Learning What an ATP-Binding Protein from Cytophagaceae Asks of a Small Binder

The target is an ATP-binding protein from Cytophagaceae, and the sequence may be one domain of it: MHLILFIGIPGSGKSTFYFQHFFHTHMRVNLDMLRTRNRENRLLEFCFQTQMPLVVDNTNVQLEERKKYIDAAKQHKFKVSGYYFESSLQASLERNAKRTGKQQVSEKGLKAKYYQLQIPEKTEGFDELFYVRVQDNFTFDISPWKDEV
The starting binder, 88 residues long: MNIFEELAERMLGGEFNPKDVVDLNLFFFVLEAILDGDGEGDEAFQKYKKEFIEFAIAMYAALFLDDDDDDEEDKEIYDELQEEYKKR

Folding the sequences together gives this model.
């Protein structure tokens, strides 16, 4: 079974990417949708108990946040893949400004996530790690994570 | 096919399975639309809004309120759905 962990600031394309690639195969676990950590934890446990593939579609910008999901997945013997969404502050502010309703976040909140961002590393426990770049017209370029020389 | 049309077909056909990943994703998509108002411009959402809210109430209770853990916070969304139902 498979846990996919998205990593990126608001407006980096995470949810659009989820709906394009994973909606029909992986359960979406999204804290903004669920509104509380208690409901998130219950949905996570449901997925683990029923062997349901899932995507954790949160910002996950800090190591401690990611460690929670990676450790839980390993405990339940789920494969862990990370998708890091290129987090350009300017591009994300522009995309966020075009959102409507409650999906738009404050510029202050978006900037806070940008400055908190800790770039992921495969040594965190990912079985696979991918780099995702939003292109024009809501298309995406996906490449394998490149280790340092 | 639009996600509201897809859910309506599965829900009205009596084929909804809470252990099916697609069915659960459709449920959560509609739940968010009800609570956040995102579906108000969609014809299928408006056509089946009462049925979607009835479904969301039942499904939310089954997923989050059906054990011995009656967290007050989990009941808040359930109450919000009940209020949306009363509007229609």
């Amino acid at each position: 079974m498979h846990l996919i962990l998205f990593i990126g600031i608001p407006g980096s394309g995470k949810s659009t990417f989820y709906f394009q690639h994973f909606f029909h195969t992986h359960m979406r676990v999204n804290l903004d949708m669920l509104r509380t950590r208690n409901r998130e934890n219950r949905l996570l446990e449901f997925c683990f108990q029923t062997q349901m593939p899932l995507v954790v579609d949160n910002t996950n910008v800090q190591l401690e946040e990611r460690k929670k999901y990676i450790d839980a997945a390993k405990q339940h013997k789920f494969k862990v893949s990370g998708y890091y969404f290129e987090s350009s502050l300017q591009a994300s502010l522009e995309r966020n400004a075009k959102r409507t309703g409650k999906q738009q976040v404050s510029e202050k909140g978006l900037k806070a996530k940008y400055y908190q961002l800790q770039i992921p590393e495969k040594t965190e426990g990912f079985d696979e790690l991918f780099y995702v770049r939003v292109q024009d017209n809501f298309t995406f370029d996906i490449s394998p994570w490149k280790d340092e020389v | 096919m639009n996600i509201f049309e897809e859910l309506a077909e599965r829900m009205l056909g009596g084929e909804f399975n809470p252990k099916d990943v697609v069915d659960l994703n459709l449920f959560f998509f509609v739940l968010e639309a009800i609570l956040d108002g995102d579906g108000e411009g969609d014809e299928a959402f408006q056509k089946y809004k009462k049925e979607f809210i009835e479904f969301a109430i039942a499904m939310y209770a089954a997923l989050f309120l059906d054990d011995d853990d009656d967290d007050e916070e989990d009941k808040e969304i359930y109450d919000e759905l009940q209020e949306e139902y009363k509007k229609r």
Both the structures and the verdicts on binding given here are computed from predictions, and nothing has been measured.

Q: Take the starting binder as the current lead. What happens with V22→T + L26→F in helix 2, F64→Y in helix 3 and E73→S in helix 4?

A: Predicted binding is weaker, and the lead stays. Before the step, the binder's V22 packs on the target's H24, L26 on F23, F64 on R39 and R42, and E73 on T36. Afterwards the model cannot place the binder reliably, so no new contacts can be read. Perhaps the added hydroxyl of Y64 sits poorly where a purely greasy ring was, but four replacements came together and none can be singled out.

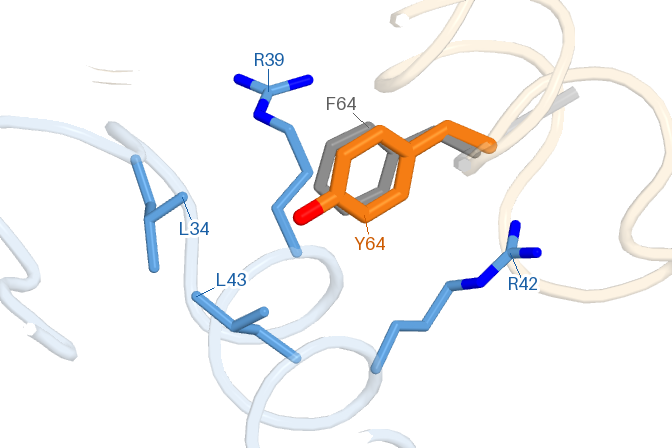
Close-up of F64→Y laid onto the earlier design's pose, with the old side chain gray, the new one orange and the target's L34, R39, R42 and L43 blue. Throughout, dashed lines are the polar contacts of just the one model drawn; the discussion ignores those that don't recur across predictions.

Q: From the same lead, what do E6→Q in helix 1 and V21→I + F28→L + D36→S in helix 2 do?

A: Computed binding goes down, and the lead is unchanged. In the lead, V21 packs on the target's T25, H26, M27 and M52, F28 on M27, M33, L34 and L43, and D36 forms salt bridges with R35 and K102, while E6 only grazes H24. The new complex has no dependable pose. One likely factor is that S36 has no charge to offer R35 and K102, though the group hides each replacement's share.

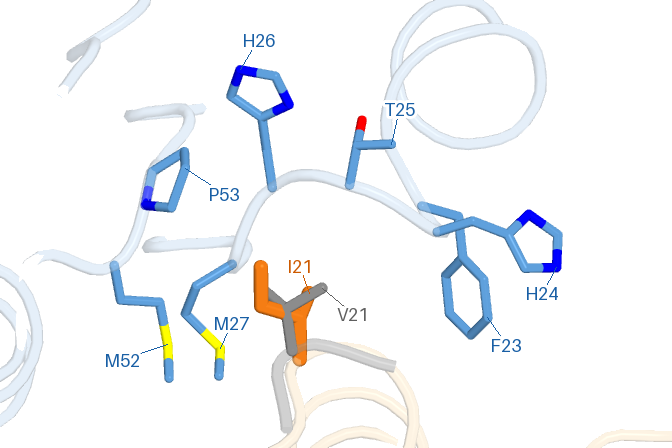
Close-up of V21→I with the target's F23, H24, T25, H26, M27, M52 and P53.

Q: Helix 4 of the binder lies near the target's R39. What if it takes E73→R + I77→V?

A: Computed binding is essentially level, so the lead stays. E73 reaches R39 through a hydrogen bond from its own backbone, and R73 keeps that bond while losing the packing on the target's T36. V77 still packs on R39, as I77 did. Because the bond at 73 comes from the backbone, the side chain there probably matters less than its charge suggests.

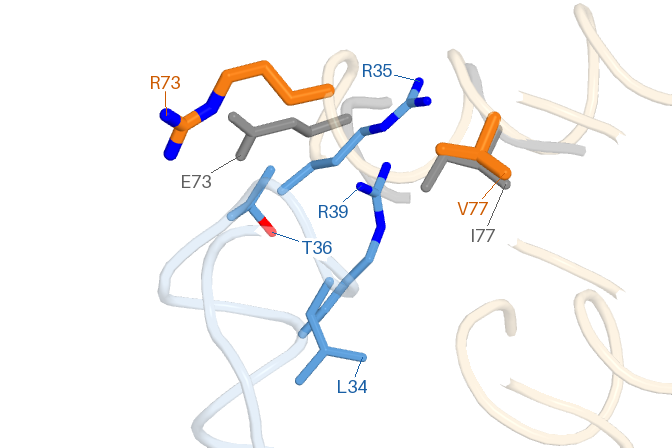
Close-up of E73→R and I77→V with the target's L34, R35, T36 and R39.

Q: Now V22→T in helix 2 returns, this time with only D71→P, in the loop before helix 4. Does the smaller group fare differently?

A: Predicted binding is stronger, and both replacements carry forward in a new lead. V22 packed on the target's H24; T22 forms a hydrogen bond to it instead. Position 71 merely brushes N38 before and after. Elsewhere the binder's M1 and F29 gain packing on F23, and F29 on Y18, while V21 loses M27. A polar T can bond with a histidine where V cannot, which may help, but the pair is not separated.

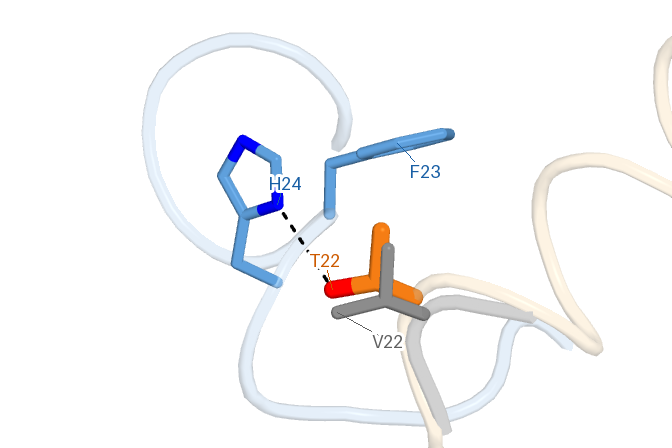
Close-up of V22→T with the target's F23 and H24.

Q: V21 sits near the start of helix 2. Can the lead accept V21→P there, along with E73→D in helix 4?

A: The prediction shows no real change, and the lead stays. V21 packs on the target's H24, T25, H26 and M52; P21 keeps the last three and trades H24 for M27. D73 keeps the backbone hydrogen bond to R39. Proline often disturbs helices, but it is usually easier to accommodate near a helix start, which may be why little is lost.

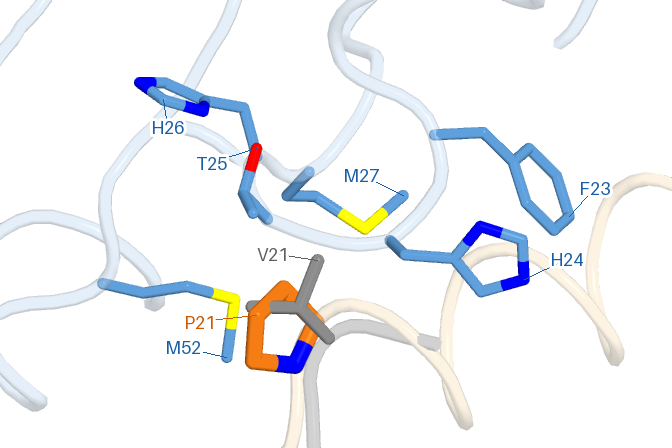
Close-up of V21→P with the target's F23, H24, T25, H26, M27 and M52.

Q: What of two modest-looking replacements, L24→I in helix 2 + Y60→F in helix 3?

A: The predicted loss is large, and the lead stands. L24 packs on the target's M27, F46 and M52, while Y60 packs on R39 and hydrogen-bonds to it. With both replaced, the model finds no pose it trusts. Isoleucine is as greasy as leucine but branches differently, so it may fill that pocket less well; the pairing leaves this unproven.

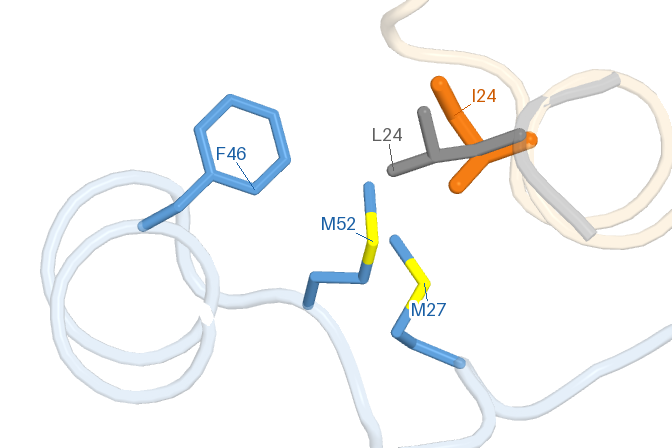
Close-up of L24→I with the target's M27, F46 and M52.

Q: And V21→M + L26→Q in helix 2, with D69→L in the loop and D74→P in helix 4?

A: Predicted binding is far weaker, so nothing is kept. V21 packs on H24, T25, H26 and M52 of the target, and L26 on F23; D74 hydrogen-bonds to N38 and forms a salt bridge with R39, while D69 only skims R42. The new version has no credible placement. P74 cannot supply the negative charge that D74 offers R39, a plausible part of the cost among four replacements.

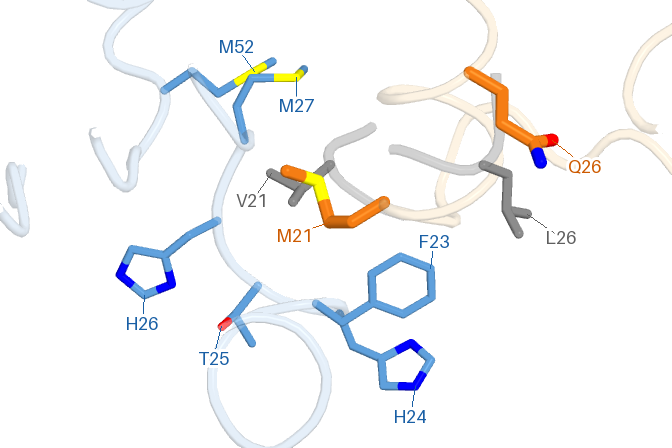
Close-up of V21→M and L26→Q with the target's F23, H24, T25, H26, M27 and M52.

Q: E32 lies well inside helix 2. How does the lead respond to E32→P, joined by E73→K in helix 4?

A: The predicted effect is strongly negative, and the lead remains. E32 forms a salt bridge with the target's R28 and packs on M33, and E73 bonds to R39 through its backbone. None of this can be followed into the new complex, whose pose is unreliable. Proline inside a helix tends to break it, and P32 also lacks E32's charge, so it is the likelier culprit, though not an isolated one.

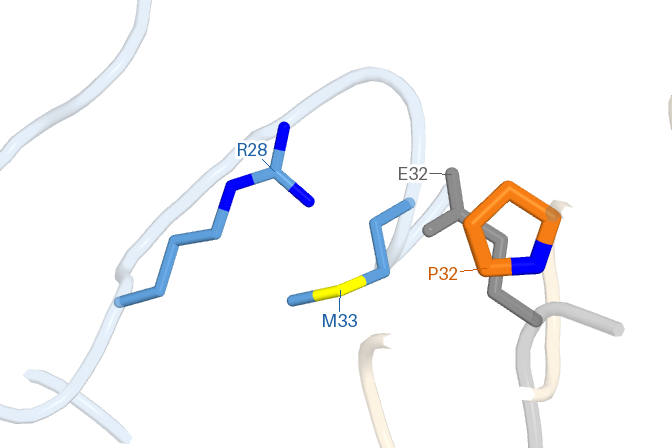
Close-up of E32→P with the target's R28 and M33.

Q: Suppose the acids are kept but resized, E32→D + D36→E in helix 2, while helix 4 takes E76→L + E80→S?

A: Predicted binding is about even, and the lead is retained. D32 drops the target's R28 for a salt bridge with K102 and still packs on M33. E36 keeps its salt bridge with K102 and adds one with R35. S80 loses E80's salt bridge with R35, and position 76 touches nothing steadily in either version. Negative charge survives at 32 and 36, which probably helps hold the balance.

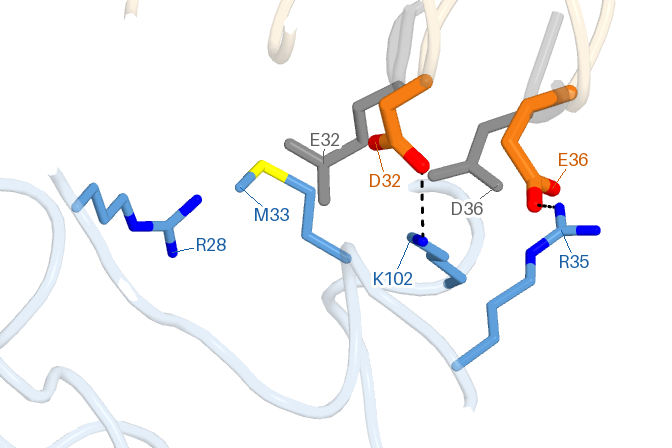
Close-up of E32→D and D36→E with the target's R28, M33, R35 and K102.

Q: E32→D appears again, now with F29→H in helix 2, D66→N in a loop and E84→K in helix 4. What follows?

A: Computed binding goes up, and all four replacements enter the new lead. H29 gives up F29's packing on the target's Y18 and F23, keeps F19 and R28, and adds M33 and a hydrogen bond to R28. D32 leaves R28 for salt bridges with R35 and K102. Position 66 only grazes R42, and 84 has no steady contact. The acid at 32 still finds basic partners, a reasonable but unisolated explanation.

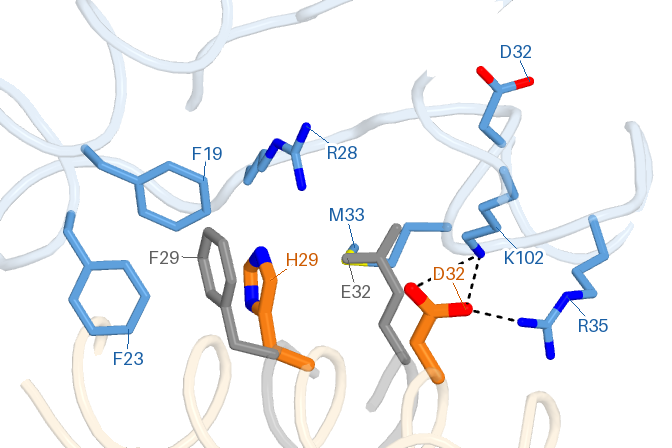
Close-up of F29→H and E32→D with the target's F19, F23, R28, D32, M33, R35 and K102.

Q: Could an aromatic ring serve at the end of helix 2? Try D36→Y, with D74→E in helix 4.

A: Predicted binding is much weaker, and the lead holds. Y36 still packs on the target's R35 and K102 and hydrogen-bonds to R35 and to the backbone of D32, but both of D36's salt bridges are gone. E74 keeps N38 and loses the salt bridge with R39. Tyrosine carries no negative charge to answer R35 and K102, which likely contributes, though D74→E may too.

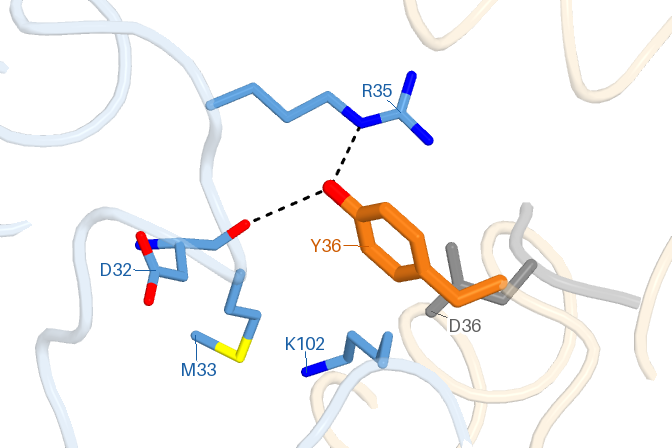
Close-up of D36→Y with the target's D32, M33, R35 and K102.

Q: What if P18→Y goes into the loop before helix 2 and Y60→K into helix 3?

A: The prediction barely moves, and the lead is kept. Y18 does no more than P18 did, just skimming the target's F46 and M52. K60 loses Y60's contacts with R39, as might be expected when two positive charges meet. L63 gains packing on F46, while F64 loses R39 and D74 loses its hydrogen bond to N38. The contacts do not settle why the result is even.

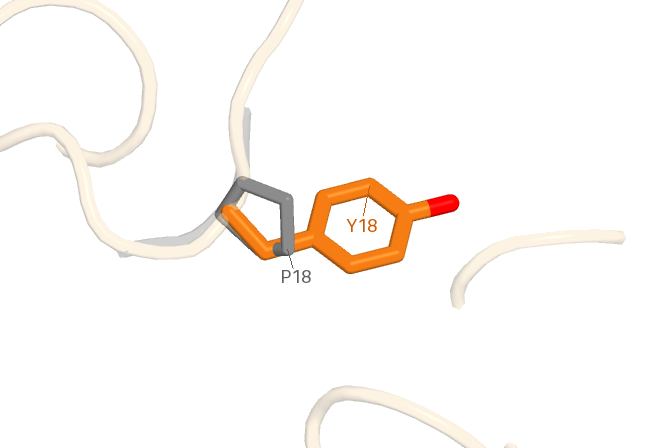
Close-up of P18→Y, where no target residue is close enough to be drawn.

Q: The same loop position now receives P18→I, together with F28→L in helix 2. Is a plainly greasy residue any different?

A: Predicted binding is stronger, and both replacements join the lead. I18 packs on the target's F46, which P18 only brushed, and the binder's L63 now packs there too. L28 keeps M27, M33 and L43 but loses L34. M1 also loses F23, and F64 its backbone bond to R42. A greasy side chain beside F46 is a sensible source of the gain, though the pair shares the credit.

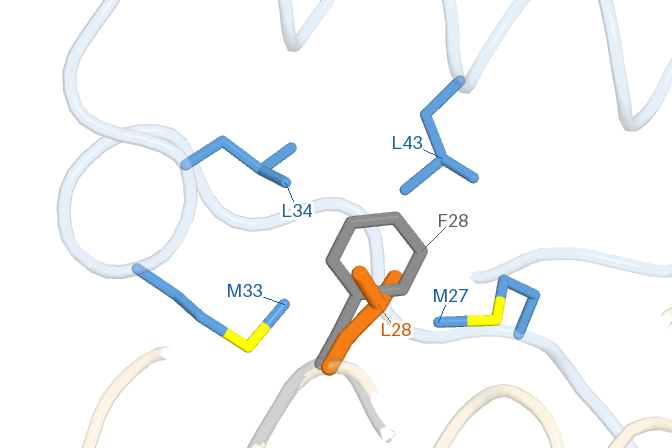
Close-up of F28→L with the target's M27, M33, L34 and L43.

Q: V21→I comes back in helix 2, now with Y60→E in helix 3. How does the lead respond?

A: The predicted effect is positive, and both replacements are carried forward. I21 holds the target's H24, T25 and H26, exchanging M52 for M27. E60 forms a salt bridge with R39 where Y60 had a hydrogen bond and packing. D74 loses its own salt bridge with R39, while F64 regains its backbone bond to R42. Opposite charges at 60 and R39 suit each other, a likely but unisolated benefit.

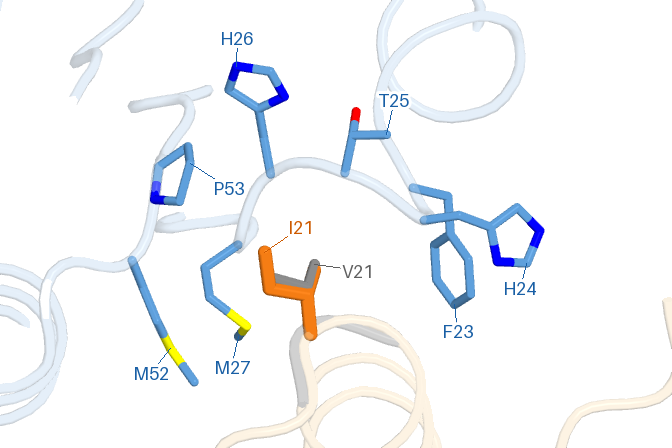
Close-up of V21→I with the target's F23, H24, T25, H26, M27, M52 and P53.

Q: What if two acids are neutralized at once, D32→L in helix 2 + D74→Q in helix 4?

A: There is a large predicted loss, and the lead stays. D32 packs on the target's M33 and forms salt bridges with R35 and K102; L32 only grazes L34. D74 bonds to T36 and N38 and packs on N38 and R39, whereas Q74 holds nothing steadily. Leucine cannot pair with R35 and K102, which probably explains part of the fall.

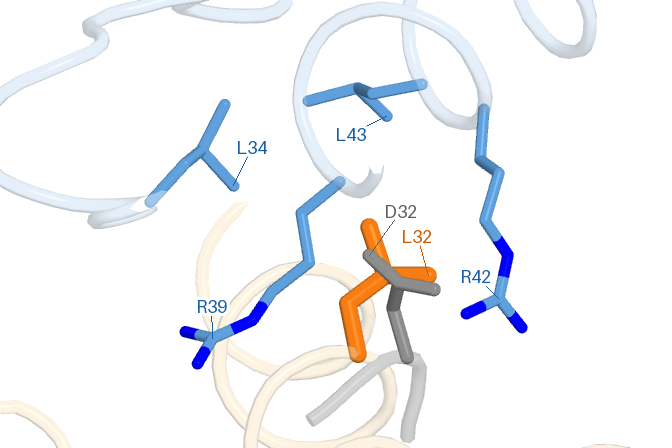
Close-up of D32→L, with the old binder laid onto the new pose and the target's L34, R39, R42 and L43.

Q: N25 sits in the middle of the helix 2 contacts. What becomes of N25→Y + D32→T there, with E60→Q + F64→V in helix 3?

A: Computed binding drops sharply, so the lead is unchanged, and the binder settles in a different pose. N25 bonds to the target's Y18 and to the backbones of F23, H26 and R28; Y25 keeps only the bond to R28's backbone, while packing on M27, R28, M33 and L43. T32 grazes M33, and Q60 and V64 hold nothing steadily. Much larger than asparagine, tyrosine may not fit the old arrangement, but four replacements share the blame.

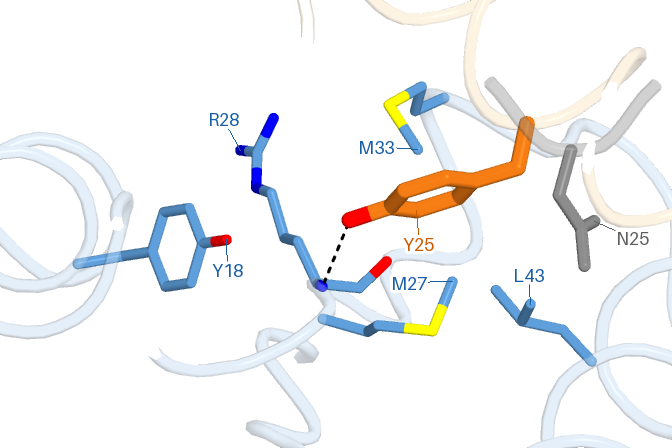
Close-up of N25→Y, with the old binder laid onto the new pose and the target's Y18, M27, R28, M33 and L43.

Q: Finally, K19→Y goes into the loop before helix 2, F45→Y + I53→L into helix 3 and Y85→L into helix 4. Does the lead change?

A: Predicted binding is stronger, and all four replacements are kept. K19 only skimmed the target's T50 and M52; Y19 packs on F46 and T50. The other three positions have no steady target contact before or after, and L26 loses its packing on F23. An aromatic ring suits a neighbor like F46, so Y19 is the visible candidate, but the group was not split.

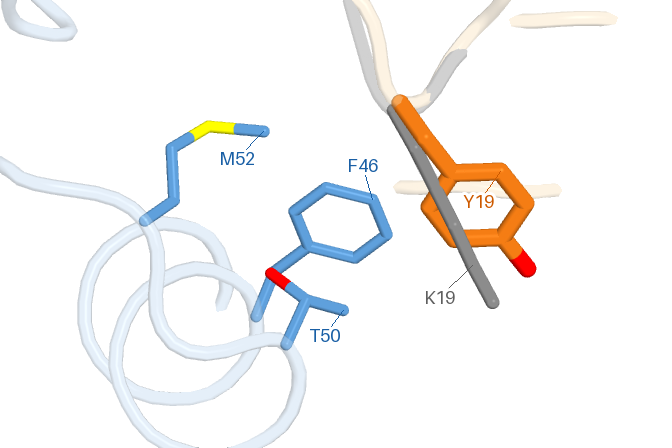
Close-up of K19→Y with the target's F46, T50 and M52.

This last lead is the best design overall, with predicted binding far stronger than the starting binder's: MNIFEELAERMLGGEFNIYDITDLNLFLHVLDAILDGDGEGDEAYQKYKKEFLEFAIAMEAALFLNDDDDPEEDKEIYDELQEKLKKR

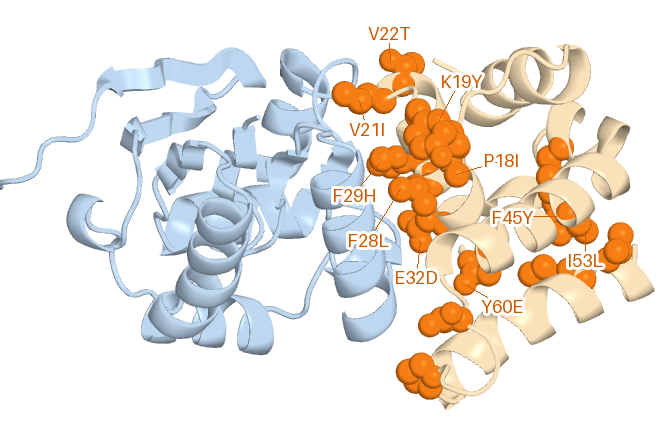
The whole final complex, with the target pale blue, the binder pale orange and the side chains that differ from the start shown as orange spheres.

What, then, does this target want from a binder? The predictions favor a greasy face at the start of helix 2 and in the loop before it. I18 and Y19 pack on the target's F46, I21 and L24 cover M27 and M52, and L28 meets M33 and L43. Leucine is the safer choice at 24, since its one replacement came with a large loss, though in a pair. Position 21 is more forgiving: I appears in both a weaker and a stronger group, and P is neutral.

Along the rest of helix 2, charge and polarity matter. The predictions favor an acid at 32 and at 36, facing R35 and K102: D and E are both tolerated, while every uncharged replacement sits in a weaker group. N25, with its several hydrogen bonds, is best left alone, and T22 and H29 are reasonable polar partners for H24 and R28.

Toward R39, E60 offers a fitting charge, but K60 is neutral, so this contact looks helpful rather than essential. D74 deserves caution, as P, E and Q all came with large losses, always in company. F64 also looks worth keeping, on similarly shared evidence. Side chains at 73 and 80 seem less critical, since several changes there cost little.

What to avoid, as far as these predictions reach, is proline inside helix 2, loss of the acids facing R35 and K102, and a bulky ring in place of N25.